Target, a RidA family protein from Alphaproteobacteria: MMSWKFALIGAALLCATALPAAAQRVVPPGQTIFFFSGTTADPLNPAIPAGSPGRMGDTVQQTDSALNKLQGMLAAKGLGFGDVVKATVFLVADPAKGGQMDFAGLNGEWAKRFGTTDQPNRPSRSAFQITQLPLPGALVEVELIAAKQMP

Starting binder, an 82-residue minibinder: SKSPEEIARELLDAFKKKFPDLKPRSAIQFIFNGEVYVLVTLEDGTRYILSPDEPPLVFGPNEDFSLPSKGEFIGRDLPLSN

Computed backbone of the complex, before any changes:
């Protein structure tokens, strides 16, 4: 037997530090909270066999693909990147970066979607290096939590 | 009384002790309806929601889900080890 408990709590918290500014996102009462599964890139070069170099692309290319897929998944629920309240990013060492994770490549693509002039909201985010993702050649996996008042 | 962080730590520690062969890759503590929960993601993408008073909920690697909220949601990372 399974139950989900519901509470009515209205609170807004802003991180008041000069840097970094976006430590917390607070969900107002009455919103639906959406938990999206972790998402990896589509193959950059699908004609290249699975597991072969060059199939999945580098961290920049994989981040772009994963975020484009997530944009579509969000839109299917009536959501946009501005509704994302928490993000977890798993990074694997990138062979194109001498076997180190490409945090700057992640951040470059991230900044195109979060904290822009047109979409100023940023989720609370953690990014971690891990040894390997299950999909061969995957260097990035993005897990999002979103919230929005639904009609 | 325990802080939300202490409760979340106890939930994760109990989970790891009960299921020592599972391989978590991340954990997020969150508050929902005034209660503390932990979302654990395994290396294979399986997700567990841990709660103080109920058995864990389990979701497959590609399974999305949603919760209607009447309250505040504050998600924070929870280190996998102390």
């Amino acid at each position: 037997m399974m139950s989900w408990k519901f509470a009515l709590i209205g609170a807004a918290l802003l991180c008041a530090t000069a840097l970094p500014a976006a430590a917390q996102r607070v969900v107002p009462p009455g919103q639906t909270i959406f938990f999206f599964s972790g998402t990896t890139a589509d193959p950059l070069n699908p004609a290249i066999p699975a597991g072969s170099p060059g199939r999945m692309g580098d961290t920049v290319q994989q981040t772009d693909s994963a975020l484009n897929k997530l944009q579509g998944m969000l839109a299917a629920k009536g959501l946009g990147f501005g509704d994302v309240v928490k993000a977890t990013v798993f990074l694997v060492a990138d062979p194109a970066k001498g076997g180190q994770m490409d945090f700057a490549g992640l951040n470059g693509e991230w900044a195109k979607r979060f904290g822009t002039t047109d979409q100023p909201n940023r989720p609370s985010r953690s990014a971690f290096q891990i040894t390997q993702l299950p999909l061969p050649g995957a260097l990035v996996e993005v897990e999002l939590i979103a919230a929005k008042q639904m009609p | 009384s325990k802080s939300p962080e202490e409760i979340a730590r106890e939930l994760l520690d109990a989970f790891k002790k009960k299921f020592p062969d599972l391989k978590p890759r991340s954990a997020i503590q969150f508050i929902f309806n005034g209660e503390v929960y932990v979302l654990v993601t395994l290396e294979d993408g399986t997700r567990y929601i841990l709660s103080p008073d109920e058995p864990p909920l389990v979701f497959g690697p590609n399974e999305d889900f949603s919760l209607p909220s009447k309250g505040e949601f504050i998600g924070r990372d929870l280190p996998l080890s102390n």

The site centers on the target's strand from G30 to F36. The binder's fifth strand, residues 65 to 69, pairs with it through backbone hydrogen bonds, while nearby side chains cover the target's I33 and F35. Around this core, binder R25 forms a salt bridge with target E141, and binder D77 forms one with target K86. All the structures and effects here are model predictions, and none has been checked by experiment.

Each step alters the best design so far and is compared with it. The first, P68K in the pairing strand, is predicted to boost binding greatly. Proline only grazes the target's F6, Q31 and T32, whereas lysine lies against G30, Q31 and T32. The longer side chain covers more surface, and removing proline restores a backbone NH, which probably suits a strand. Binder E72 and R76 also gain contacts, although T41 loses its hydrogen bond to target E143. P68K is carried forward.

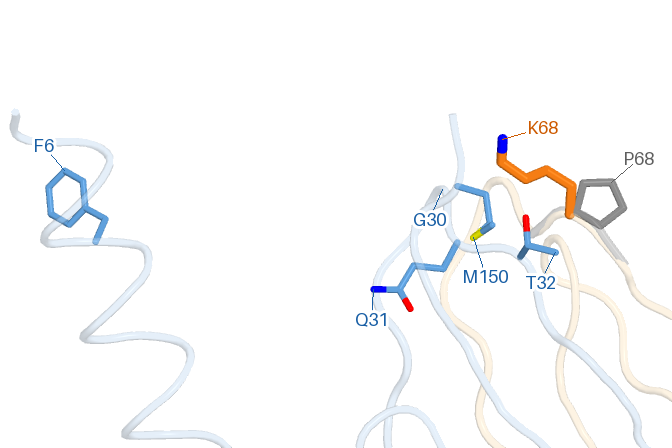
P68K near target G30, Q31 and T32, with the old side chain in gray, the new one in orange and target residues in blue. Only one of the repeated predictions is pictured each time, with dashes for its possible hydrogen bonds; some don't hold up in repeat predictions, and the text doesn't count them.

E63M, in the loop before that strand, sharply diminishes predicted binding. The glutamate only brushes target F35 and S37, and the methionine variant has no reliable pose, so the contacts cannot explain the drop.

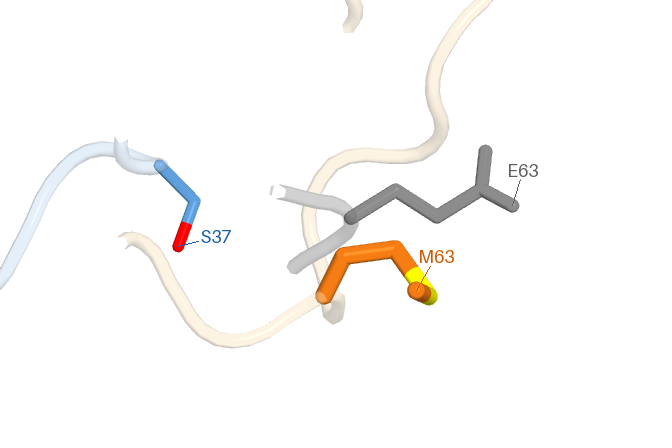
E63M near target S37, with the variant laid onto the earlier pose.

K68S is predicted to diminish binding. Serine keeps only a faint touch on target Q31 and T32. Since it has a backbone NH too, lysine's advantage here seems to involve the side chain itself.

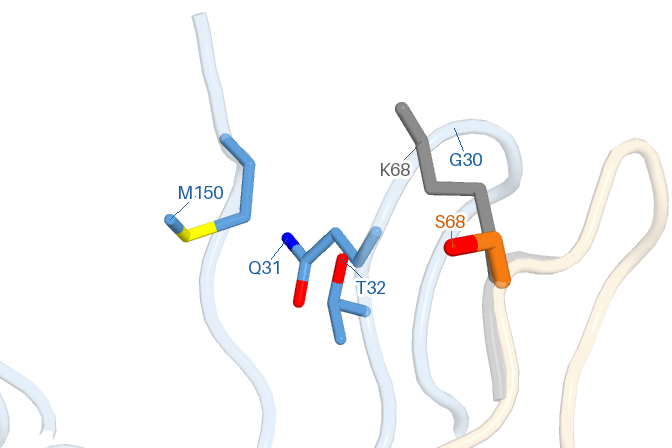
K68S with target G30, Q31 and T32.

With F65Y, modelled binding falls steeply. Tyrosine keeps both the backbone hydrogen bond and the packing with target F35, so lost contacts at this position are not the explanation. The added hydroxyl may be costly in a spot that favors a nonpolar ring.

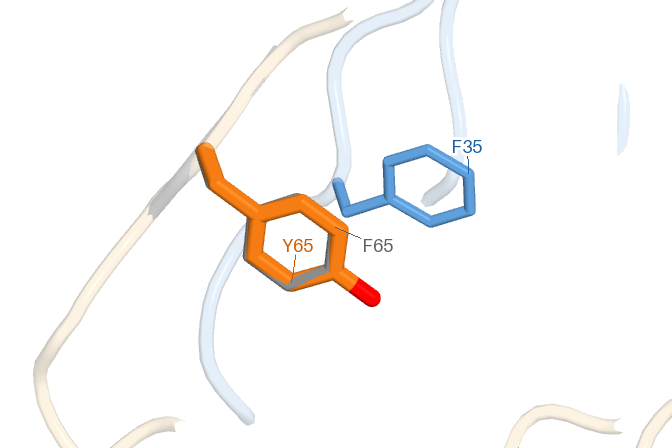
F65Y beside target F35.

The pair R47A/I74L is predicted to diminish binding greatly. In the binder's third strand, R47 hydrogen-bonds to the backbone of target F36, which alanine cannot do. In the sixth strand, isoleucine rests on target Q24 and V26, while leucine keeps only Q24. The pose shifts as well, and the loss cannot be assigned to either change alone.

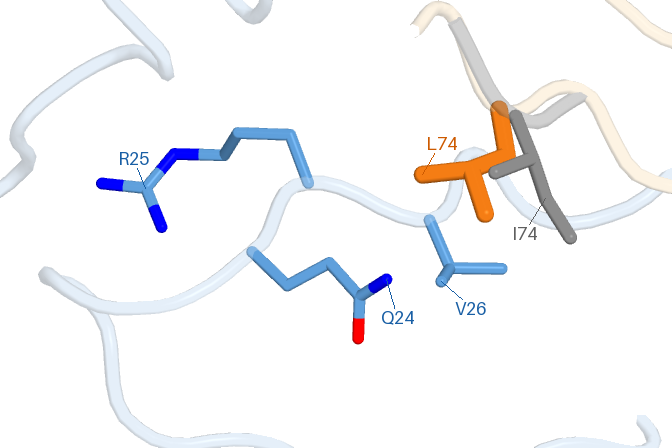
I74L with target Q24, R25 and V26, the old binder laid onto the new pose.

R47Y by itself also brings a large drop in predicted binding. The variant cannot be placed with confidence, so its contacts are unknown. Arginine's flexible reach and hydrogen-bond donors plausibly suit the backbone of target F36 better than a rigid ring does.

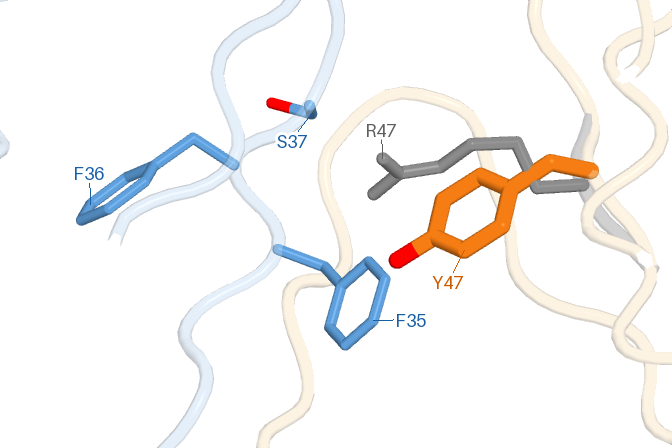
R47Y near target F35, F36 and S37, with the variant laid onto the earlier pose.

In the binder's first strand, F30Y is expected to diminish binding. Phenylalanine has no consistent target contact, and tyrosine just reaches target F35 and I145. It may bring a polar group toward a greasy patch without supplying a hydrogen-bond partner.

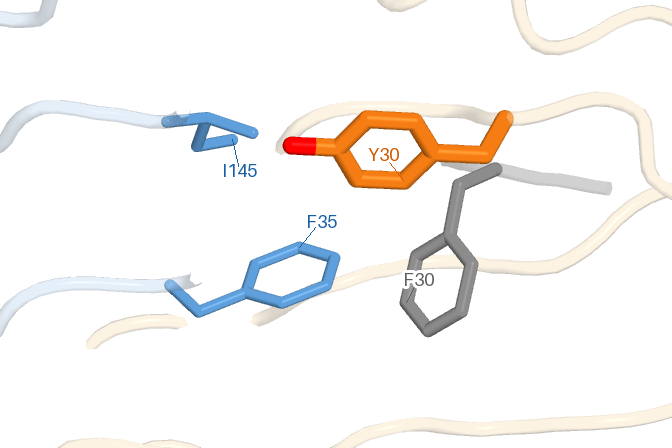
F30Y with target F35 and I145.

Predicted binding also declines with R25M, in the same strand. The binder's arginine lies on target F90 and, in the best design so far, forms salt bridges with both E141 and E143. Methionine preserves the packing but has no charge, which suggests that the pairing with these acids matters.

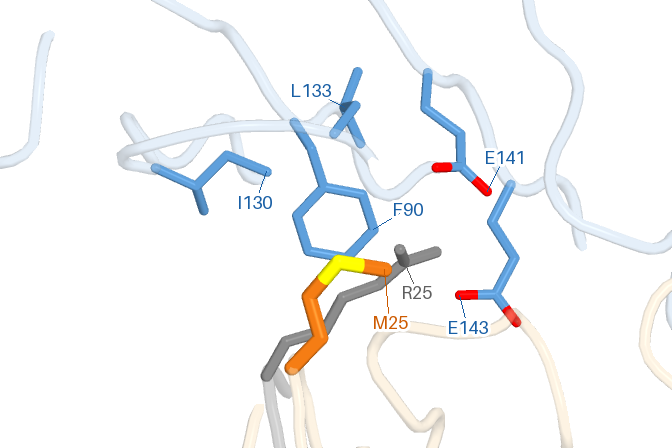
R25M among target F90, E141 and E143.

G75P, in the sixth strand, gives predicted binding a large boost. Glycine barely meets target Q24, R25 and K86, whereas the proline ring settles against K86. Proline also restricts a previously flexible backbone, which may hold this segment in a useful shape. It joins P68K in the best design so far.

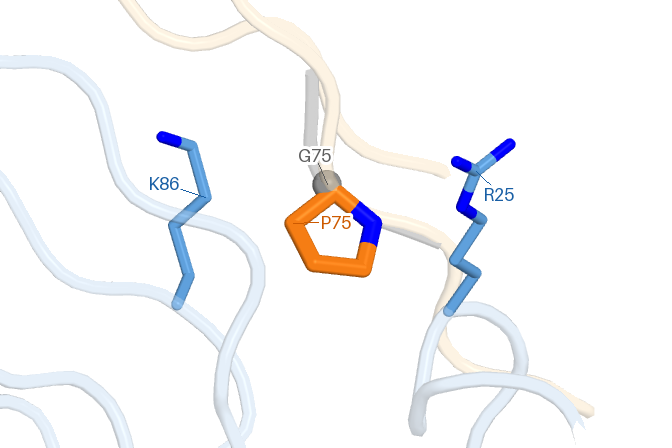
G75P with target R25 and K86.

On this new background, E63M leaves predicted binding about the same. Both glutamate and methionine only skim target F35 and S37. The earlier drop therefore does not look like the loss of an essential contact, but with no gain, E63 stays.

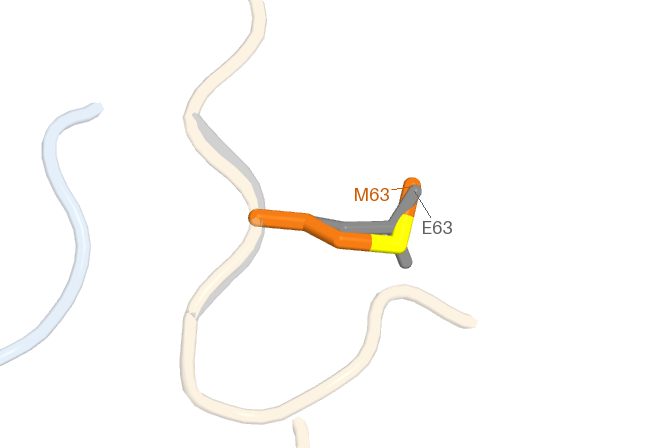
E63M, with the old binder laid onto the new pose and no target residue close enough to draw.

I28L makes no appreciable difference to modelled binding. Either side chain packs from the first strand against target K86, so this contact seems indifferent to where the branch sits. Isoleucine is retained.

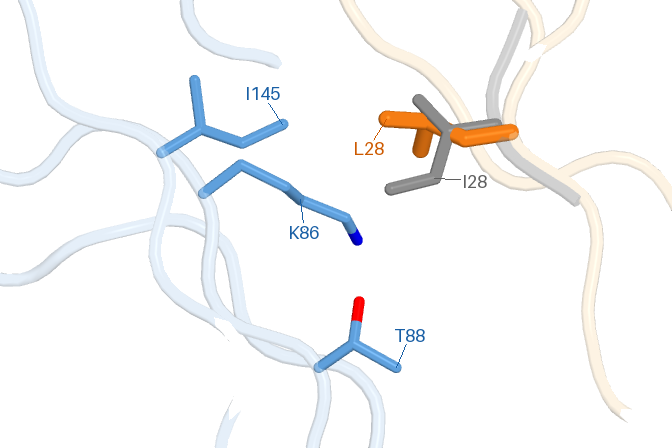
I28L with target K86, T88 and I145.

F65D is predicted to diminish binding severely. The backbone hydrogen bond to target F35 survives, but the side-chain packing disappears. A short, charged group is a poor partner for an aromatic face, and strand pairing alone apparently cannot make up for it.

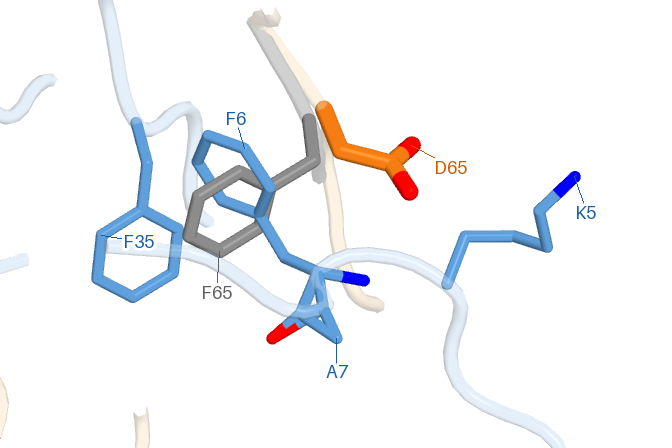
F65D with target F35 and K5 to A7, the old binder laid onto the new pose.

Computed binding drops heavily with R47Y/D64S. Tyrosine lies against target S37 and E143 in place of arginine's hydrogen bond to F36. In the binder's loop, serine 64 still touches target F36 but loses aspartate's hydrogen bonds to the side chain and backbone of S37. Binder G60 and N62 pick up backbone hydrogen bonds to S37, evidently without compensating. R47Y already fared badly alone, so the cost of D64S is uncertain.

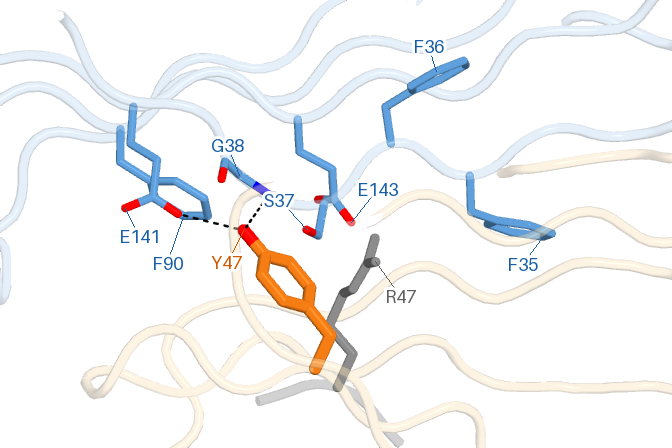
R47Y with target F36, S37 and E143.

K68D is predicted to diminish binding by a wide margin. Aspartate scarcely reaches target Q31 and T32, and the pose shifts. Binder S69 loses its backbone hydrogen bonds to target G30 and Q31, and binder L67 moves from target F35 to I33. Aspartate is short and generally poor in strands, which may explain why the pairing frays.

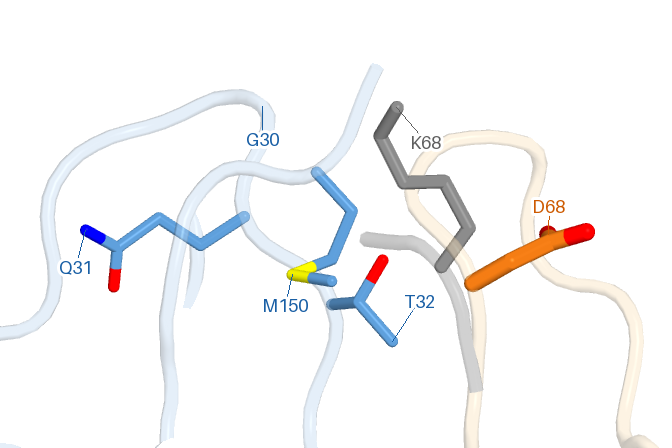
K68D with target G30, Q31 and T32.

Together, T41S/L67F boost predicted binding. In the second strand, serine makes the hydrogen bond to target E143 that threonine makes in the best design so far. In the pairing strand, phenylalanine keeps leucine's backbone bond to target I33 and its packing on F35. A broader aromatic contact may help, but neither change is tested alone. Both are carried forward, even though binder K68 now loses most of its contact with the target.

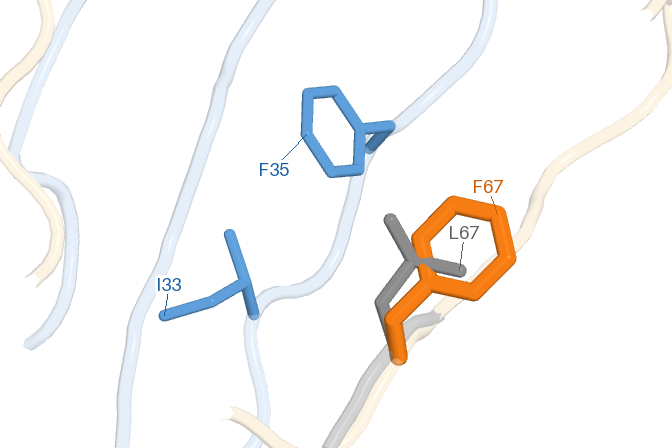
L67F with target I33 and F35.

S69R, at the end of the pairing strand, diminishes modelled binding. Arginine adds packing on target Q31 and stays against I33, but gives up serine's backbone bond to G30. In the following binder loop, E72 loses target V26 and P29, and F73 loses its backbone bond to V27. The bulky side chain seems to unseat this loop, and new contacts with target K5 and F6 do not offset that.

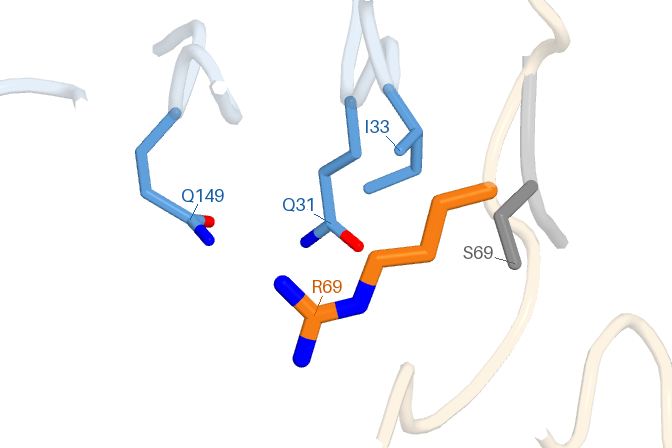
S69R with target Q31 and I33, the old binder laid onto the new pose.

Predicted binding is essentially unchanged by I74T. Threonine stays on target V26 while letting go of Q24, so that second contact appears dispensable. The design keeps I74.

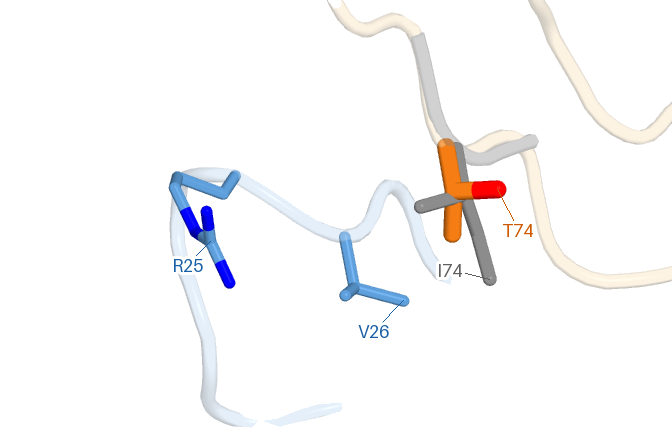
I74T with target R25 and V26, the old binder laid onto the new pose.

R25V/F65I is predicted to diminish binding greatly. Valine still touches target F90 but cannot form salt bridges with E141 and E143. Isoleucine keeps the backbone bond and packing with target F35, though without an aromatic ring. Both positions proved sensitive in single changes, so either or both could be responsible.

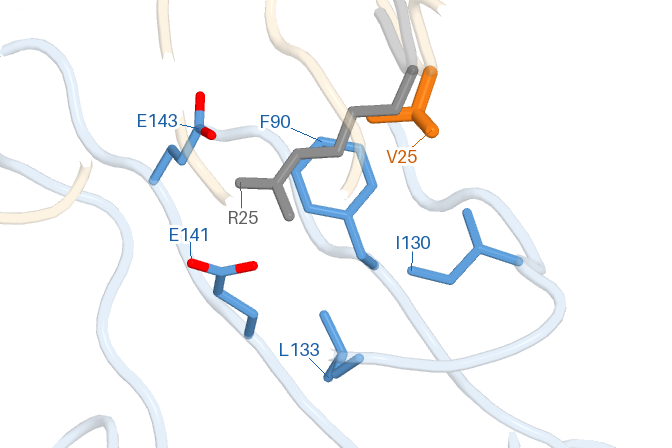
R25V among target F90, E141 and E143.

L39F/K68E has no clear effect on predicted binding and is not kept. In the second strand, phenylalanine packs on target F35 as leucine does. Glutamate 68 contacts target I9, where lysine was by now only grazing G30 to T32. Binder R47 also trades its hydrogen bond to target F36 for packing on S37. The two changes could mask each other, but the result cautions against treating either a positive charge at 68 or that particular hydrogen bond as essential.

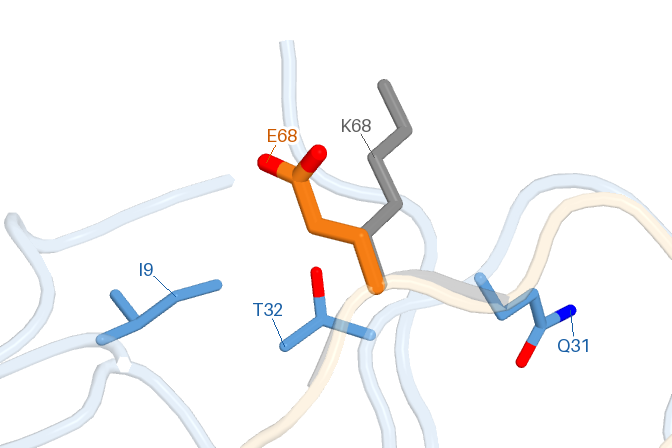
K68E with target I9, Q31 and T32, the old binder laid onto the new pose.

The best design overall carries T41S/L67F/P68K/G75P. It has a confidently modelled interface and is predicted to bind far better than the starting binder.

Final binder: SKSPEEIARELLDAFKKKFPDLKPRSAIQFIFNGEVYVLVSLEDGTRYILSPDEPPLVFGPNEDFSFKSKGEFIPRDLPLSN

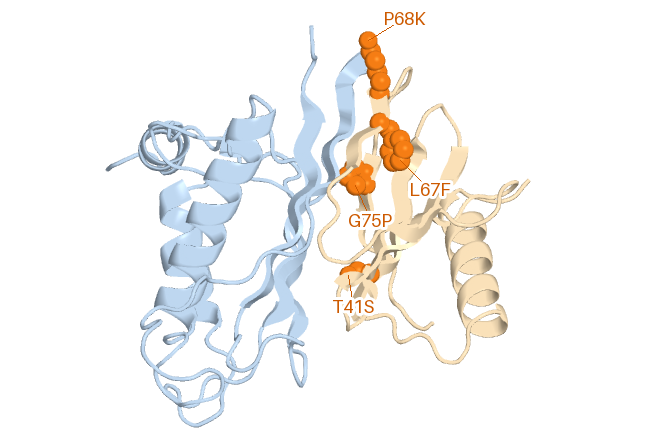
The final complex, with the target in pale blue, the binder in pale orange and the side chains that differ from the start as orange spheres.

For this target, the predictions favor a binder strand that pairs with G30 to F35, backed by nonpolar side chains over I33 and F35. In the binder, that means phenylalanine at 65, with L39, F67 and F73 completing the cover. Position 68 does better with lysine than with proline, serine or aspartate, although long-chained glutamate is tolerated alongside L39F. A small serine at 69 appears to let the next loop lie against target V26 to P29.

Around that core, the models favor binder R25 across target F90 and toward E141 and E143, a small hydroxyl side chain at 41 for E143, and arginine at 47 beside F36 and S37. Binder D64 also bonds to S37, though its contribution is not isolated. Target K86 is met by nonpolar packing from binder I28 and P75 and a salt bridge from D77, with proline strongly preferred to glycine at 75. The changes to avoid, on these predictions, are tyrosine at 30, 47 or 65, aspartate at 65 or 68, a bulky arginine at 69, and loss of the positive charge at 25.